Student: The target is a flavin reductase from Alphaproteobacteria: MDGEQDYRRALGAFATGVALITADAPGGPAGLVVNSFTSVSLTPRLVLWCLGDRSDRFATFSVAERWGVSILADSHQALSARFAQQGSTASQDNVFERLAGAPVVDGAIARFVCSTRDRLTMGDHLVIVGAVEAFDTQSGDALTYFRGRYGVARTEG

The starting design is a 67-residue minibinder: RRKYYKYGVYLYDADTGELVLALRFFYPAGKPDPEEFIRAMAESNGYTYIMERSEAYVYPDEPEELR

Where does it sit?

Tutor: Its second strand runs past target Asp53, Phe58, Arg119 and Leu126, its helix covers target Ala59 and Val63, and its tail reaches target Asn35 and His125. All structures and outcomes here are computed, not measured. Each variant is compared with the parent, the best design so far, and every swap is in the binder.

Student: Strand residue Tyr27 grazes target Asp56, while tail residues Glu64 and Arg67 graze target Tyr145. Would you expect p.Tyr27Glu, p.Glu64Tyr and p.Arg67Pro to destabilise the complex?

Tutor: Yes, severely, in the prediction. No reliable pose emerges, so contacts cannot explain why.

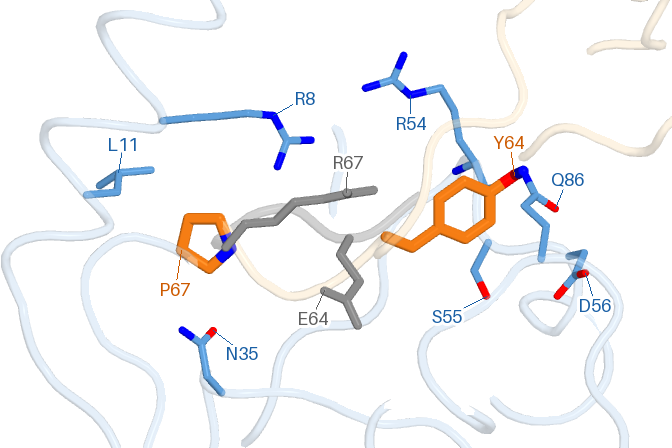
Swaps p.Glu64Tyr and p.Arg67Pro near target Arg8, Asn35 and Arg54, with old side chains gray, new ones orange and target residues blue. Throughout, dashed lines are the polar contacts of just the one model drawn; the description keeps to bonds found in a majority of the models.

Student: Phe26 lies against target Asp53 and Arg54, helix residue Met41 meets target Val63, and binder Glu65 hydrogen-bonds to target His125. Keep or toss p.Phe26Tyr, p.Met41Phe and p.Glu65Asp?

Tutor: Keep; predicted binding improves, making this the parent. Tyr26 preserves its contacts, and Phe41 also reaches target Glu65 and Arg119. Asp65 retains target His125 and adds hydrogen bonds to the backbone of target Asn35 and Gly52. The shorter acid may fit better, though no swap is isolated.

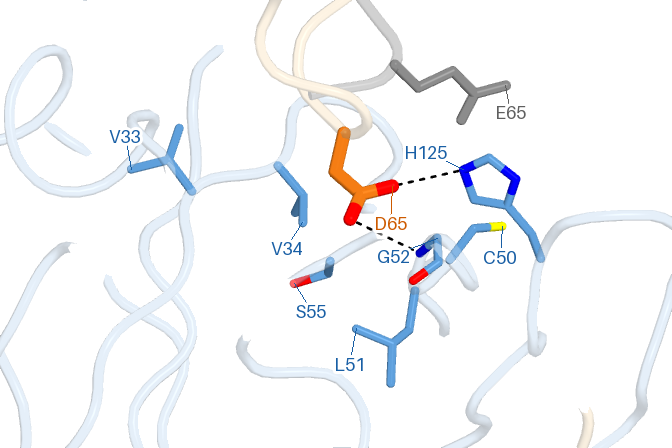
Swap p.Glu65Asp, with the old binder overlaid on the new pose, near target Gly52 and His125.

Student: Leu23 touches target Leu126, Arg24 skims target Asp53, and Glu64 now meets target Gly52 and Arg54. Tell me plainly whether p.Leu23Ile, p.Arg24Leu and p.Glu64His help or harm.

Tutor: They harm predicted binding. The strand contacts change little, but His64 moves to target Ala84 and Asp65 loses target Leu51, suggesting a less well seated tail.

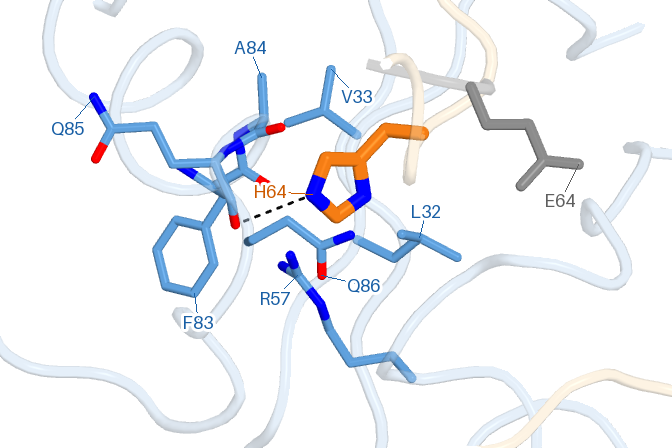
Swap p.Glu64His near target Ala84 and Gln86.

Student: Val58, on the third strand, brushes target Arg54, and Arg67 contacts target Arg8, Asn35 and His125. Would p.Val58Ile and p.Arg67Ile destabilise the complex?

Tutor: No, it is likely stabilised, and both carry forward. Ile58 rests against target Arg54, and Ile67 against target Arg8 and Leu11. Extra nonpolar contact, and less positive charge beside target Arg8, could both contribute.

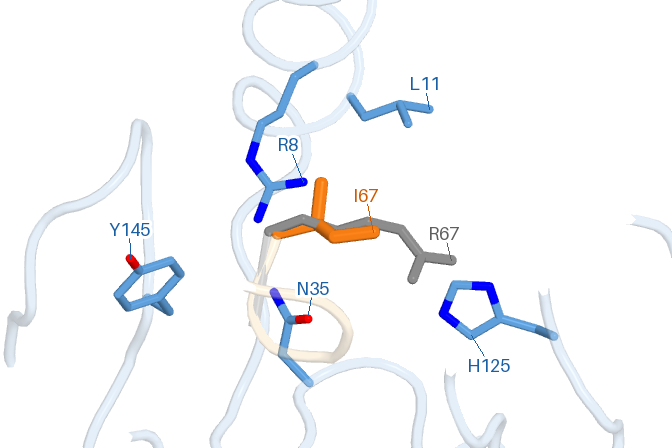
Swap p.Arg67Ile near target Arg8, Leu11 and Asn35.

Student: Asp65 bonds to target Asn35, Gly52 and His125, and Leu66 nestles among target Val33, Asn35, Tyr145 and Tyr150. Keep or toss p.Asp65Asn with p.Leu66Val?

Tutor: Toss; predicted binding falls sharply. Asn65 holds only target Gly52, and Val66 only target Asn35 and Tyr145. Conservative as they look, the swaps remove a charge and shorten a side chain, probably loosening the tail.

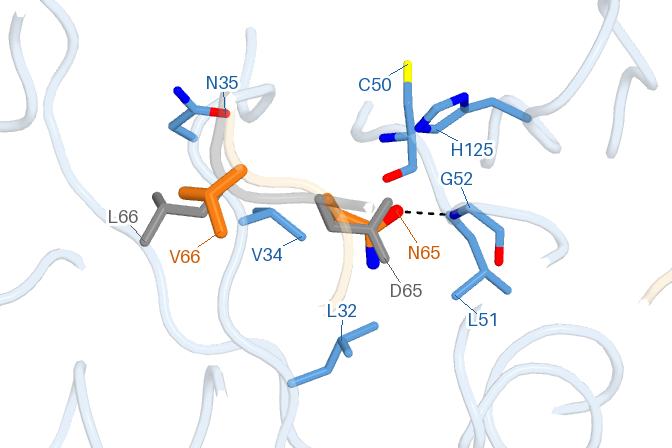
Swaps p.Asp65Asn and p.Leu66Val near target Asn35, Gly52 and His125.

Student: Phe25 lies on target Asp53 and Phe58, Leu66 on target Val33 and Tyr145, and Ile67 on target Leu11. Do p.Phe25Gln, p.Leu66Thr and p.Ile67His help or harm?

Tutor: They harm predicted binding badly. With no dependable pose, I can only suspect the loss of hydrophobic surface.

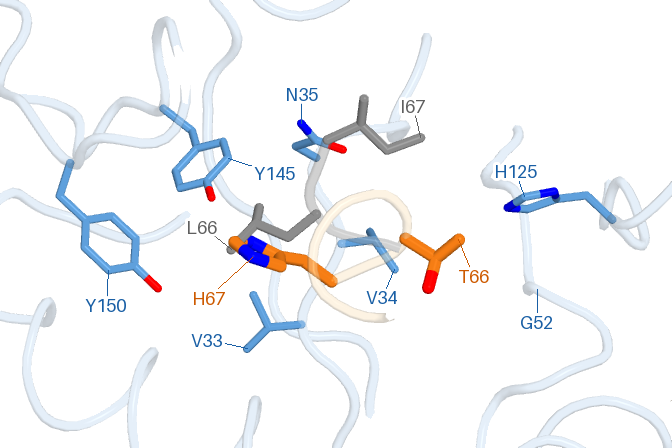
Swaps p.Leu66Thr and p.Ile67His near target Val33, Asn35 and Tyr145.

Student: Helix residue Phe37 covers target Ala59 and Val63. Would you expect p.Phe37Ile to destabilise the complex?

Tutor: No, it is likely stabilised, giving a new parent. Ile37 touches only target Ala59, but Leu23, Phe25 and Pro28 gain target Ser62, Ala59 and Asp56, respectively. The smaller side chain may let the strand settle closer.

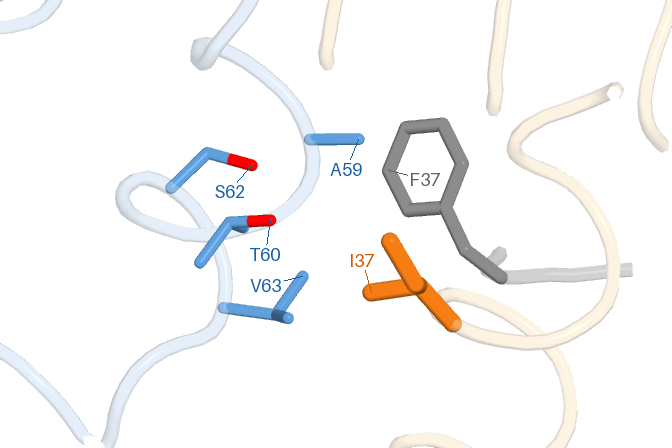
Swap p.Phe37Ile near target Ala59 and Val63.

Student: Leu21 meets target Arg119, Phe41 spans target Val63, Glu65 and Arg119, and Ile67 touches target Arg8 and Leu11. Keep or toss p.Leu21Phe, p.Phe41Arg and p.Ile67Leu?

Tutor: Toss; modelled binding worsens. Phe21 retains its partner. Arg41 bonds to target Asp24's backbone but leaves target Glu65 and Arg119, while Leu67 stops leaning on target Arg8 and Leu11. Either loss could matter.

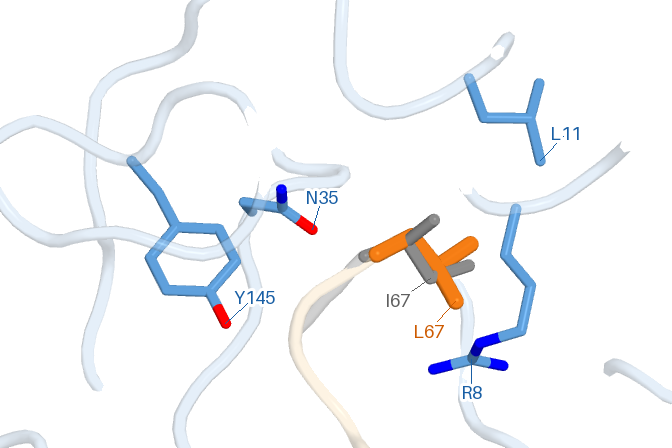
Swap p.Ile67Leu near target Arg8 and Leu11.

Student: Phe25 touches target Asp53, Phe58 and Ala59, and tail residue Glu62 touches target Arg8. Do p.Phe25His and p.Glu62Leu help or harm?

Tutor: They do considerable harm to predicted binding. His25 loses target Ala59, while Leu62 still meets target Arg8. Contacts explain little, though a more polar ring or the lost acid beside arginine might be responsible.

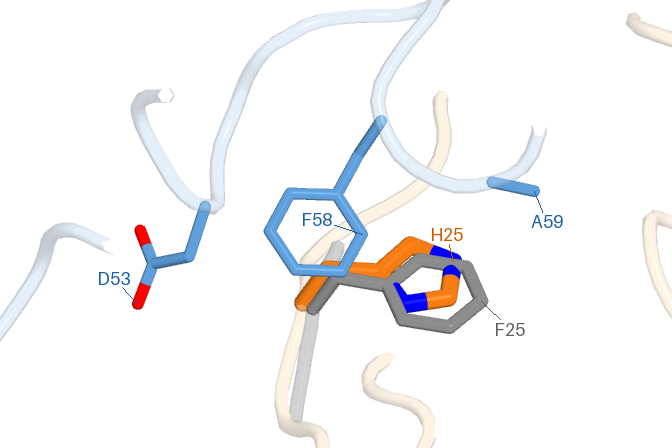
Swap p.Phe25His near target Asp53, Phe58 and Ala59.

Student: Leu66 sits among target Val33, Asn35, Tyr145 and Tyr150. Would p.Leu66Met destabilise the complex?

Tutor: No, stability likely stays about the same, and the parent stands. Met66 gives up target Tyr150 and a backbone bond to target Arg8, but reaches target Val18 and Val34. Another long hydrophobic side chain apparently serves.

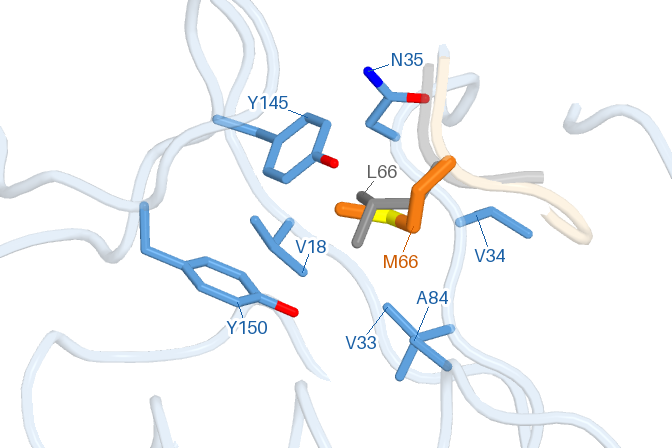
Swap p.Leu66Met near target Val18, Val33 and Tyr145.

Student: Tyr26 lies along target Asp53 and Arg54, helix residue Pro34 skims target Ala59, and Leu66 occupies that same pocket. Keep or toss p.Tyr26Asn, p.Pro34Ile and p.Leu66Glu?

Tutor: Toss; predicted binding is far weaker. Ile34 gains a firmer contact with target Ala59, but Asn26 retains only its backbone bond to target Asp53. Glu66 turns toward target Leu32 and Gly52, plausibly because the pocket disfavors charge.

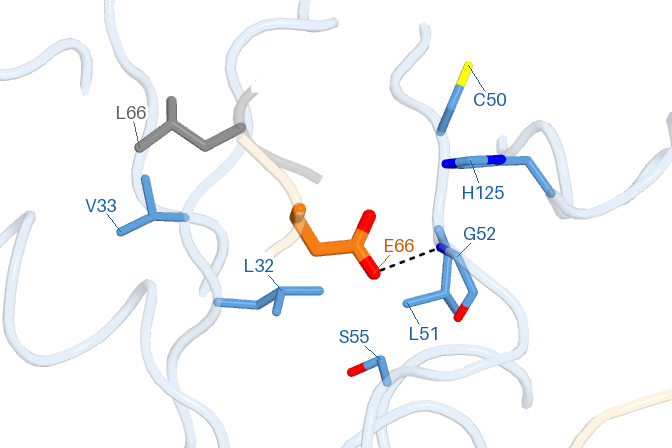
Swap p.Leu66Glu near target Leu32 and Gly52.

Student: Leu21 rests on target Arg119, and Asp65 bonds to target Asn35, Gly52 and His125. Do p.Leu21Asp and p.Asp65Val help or harm?

Tutor: They greatly harm predicted binding, even though Asp21 forms a salt bridge with target Arg119. Val65 shifts to target Leu32, Val33 and Ala84, and the lost hydrogen bonds may outweigh the new ion pair.

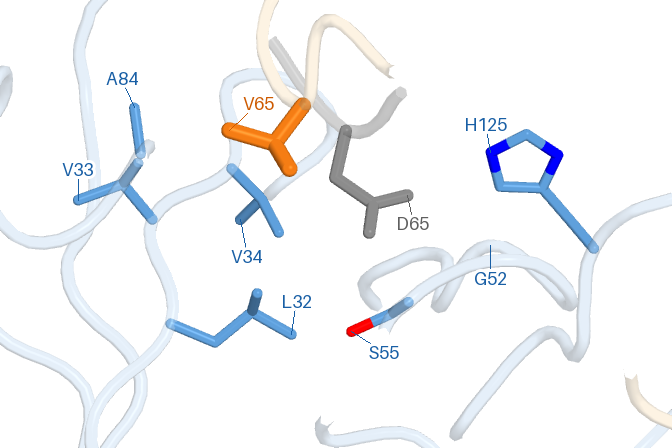
Swap p.Asp65Val near target Val33, Gly52 and His125.

Student: Arg24 grazes target Asp53 and Phe58, and Phe41 spans target Val63, Glu65 and Arg119. Would p.Arg24Asn and p.Phe41Ile destabilise the complex?

Tutor: Yes, probably by a lot. Asn24 remains marginal, while Ile41 meets only target Thr60 and Val63. It may lack the ring's reach, and distant tail contacts with target Arg8 also vanish.

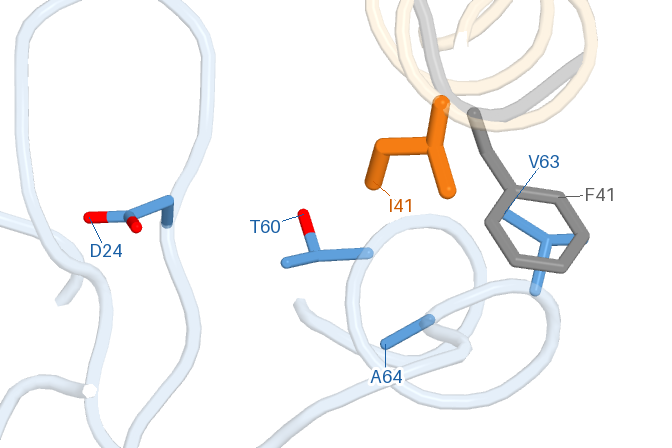
Swap p.Phe41Ile, with the old binder overlaid on the new pose, near target Thr60 and Val63.

Student: From those same Arg24 and Phe41 contacts, and with Glu64 near target Asp53, Arg54 and Asp124, keep or toss p.Arg24Lys, p.Phe41Tyr and p.Glu64Ser?

Tutor: Either; predicted binding hardly changes, so the parent stays. Lys24 remains peripheral, and Tyr41 covers target Val63 and hydrogen-bonds to target Glu65, suggesting another aromatic fits. Ser64 removes a possible repulsion but only brushes target Arg8.

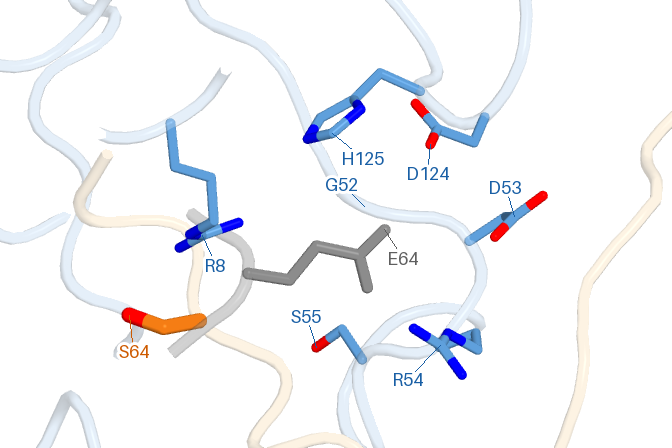
Swap p.Glu64Ser near target Asp53, Arg54 and Asp124.

Student: Loop residue Lys31 forms a salt bridge with target Asp56, and Glu64 sits by those target acids. Do p.Lys31Leu and p.Glu64Val help or harm?

Tutor: They help predicted binding and join the parent. Leu31 gives up the bridge, but Val64 tucks against target Ser55, Ala84 and Gln86, with a backbone bond to Ala84. Binder Asp61 and Glu62 also engage target Gln86. Since the histidine and serine variants bring no gain, fit probably matters beyond removing charge.

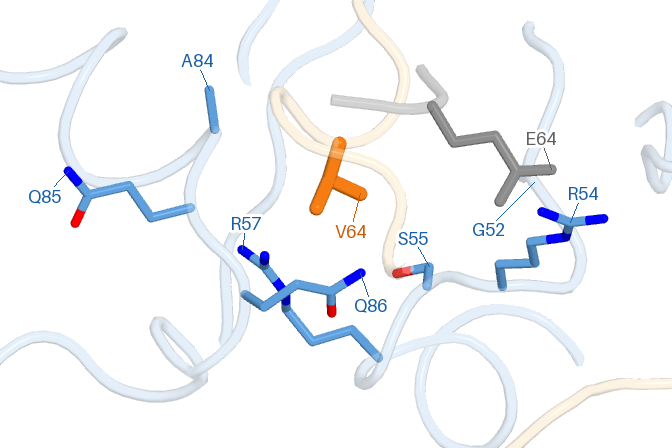
Swap p.Glu64Val near target Ser55, Ala84 and Gln86.

Student: Tyr4, on the first strand, skims target Arg54 and Gln86. Leu21 meets target Arg119, and Leu23 meets target Phe58, Ser62 and Leu126. Would p.Tyr4Ala, p.Leu21Met and p.Leu23Phe destabilise the complex?

Tutor: Yes, it is likely destabilised. Met21 keeps its partner, but Ala4 makes no lasting contact and Phe23 loses target Leu126. Ile58 and Asp61 also leave target Arg54, so the cost may be spread out.

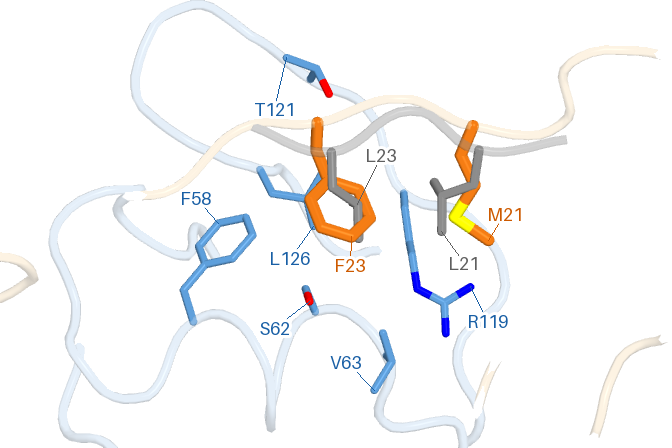
Swaps p.Leu23Phe and p.Leu21Met near target Phe58, Arg119 and Leu126.

Student: Ala22's backbone bonds to target Thr121, and Asp61 contacts target Arg54 and Gln86. Keep or toss p.Ala22Tyr and p.Asp61Leu?

Tutor: Either; modelled binding is about level, and the parent remains. Tyr22 preserves the bond, presumably because it needs only the backbone. Leu61 retains target Arg54 but loses Gln86, perhaps offset by new hydrogen bonds elsewhere.

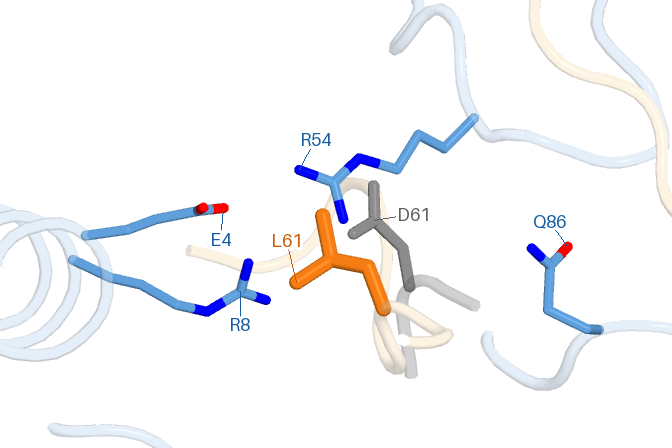
Swap p.Asp61Leu near target Arg54 and Gln86.

Student: Phe25 touches target Asp53, Phe58 and Ala59, and Asp65 contacts target Leu51, Gly52 and His125. Do p.Phe25Asn and p.Asp65Leu help or harm?

Tutor: They harm predicted binding severely. The pose shifts, leaving Asn25 with only target Phe58 and Leu65 with a backbone bond to target Asn35. Both anchors are probably weakened.

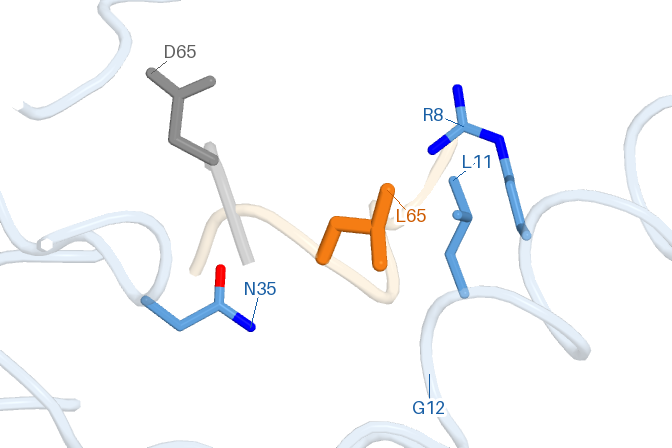
Swap p.Asp65Leu, with the old binder overlaid on the new pose, near target Arg8 and Asn35.

Student: Which design comes out best?

Tutor: The current parent, with a confidently modelled interface and far better predicted binding than the start: RRKYYKYGVYLYDADTGELVLALRFYYPAGLPDPEEIIRAFAESNGYTYIMERSEAYIYPDEPVDLI

It carries p.Phe26Tyr, p.Lys31Leu, p.Phe37Ile, p.Met41Phe, p.Val58Ile, p.Glu64Val, p.Glu65Asp and p.Arg67Ile.

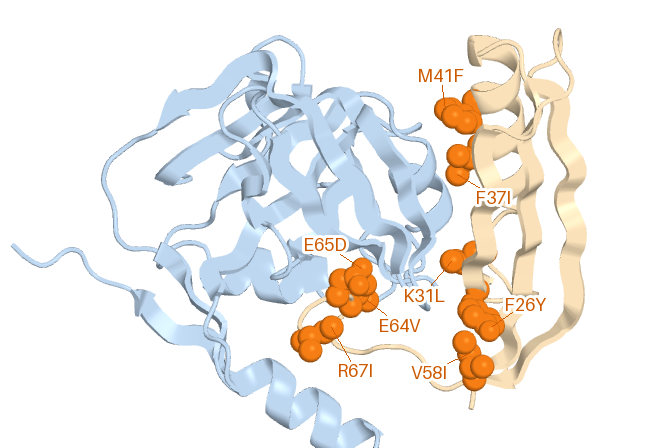
The whole final complex, with the target pale blue, the binder pale orange and side chains that differ from the start as orange spheres.

Student: So what does this target want?

Tutor: The predictions favor a close-fitting tail: Val64 against target Ala84, Asp65 bonding to target Gly52 and His125, leucine or methionine at 66 by target Val33 and Tyr145, and Ile67 on target Leu11. On the strand they favor Leu23 and Phe25 around target Phe58, and an aromatic at 26 along target Arg54. On the helix they favor isoleucine over phenylalanine at 37, and an aromatic at 41 over target Val63.

They disfavor polar replacements for Phe25, short or charged side chains at 66, and uncharged replacements for Asp65. Most swaps come in groups, so only the preferences for Ile37 and for leucine or methionine at 66 rest on single changes.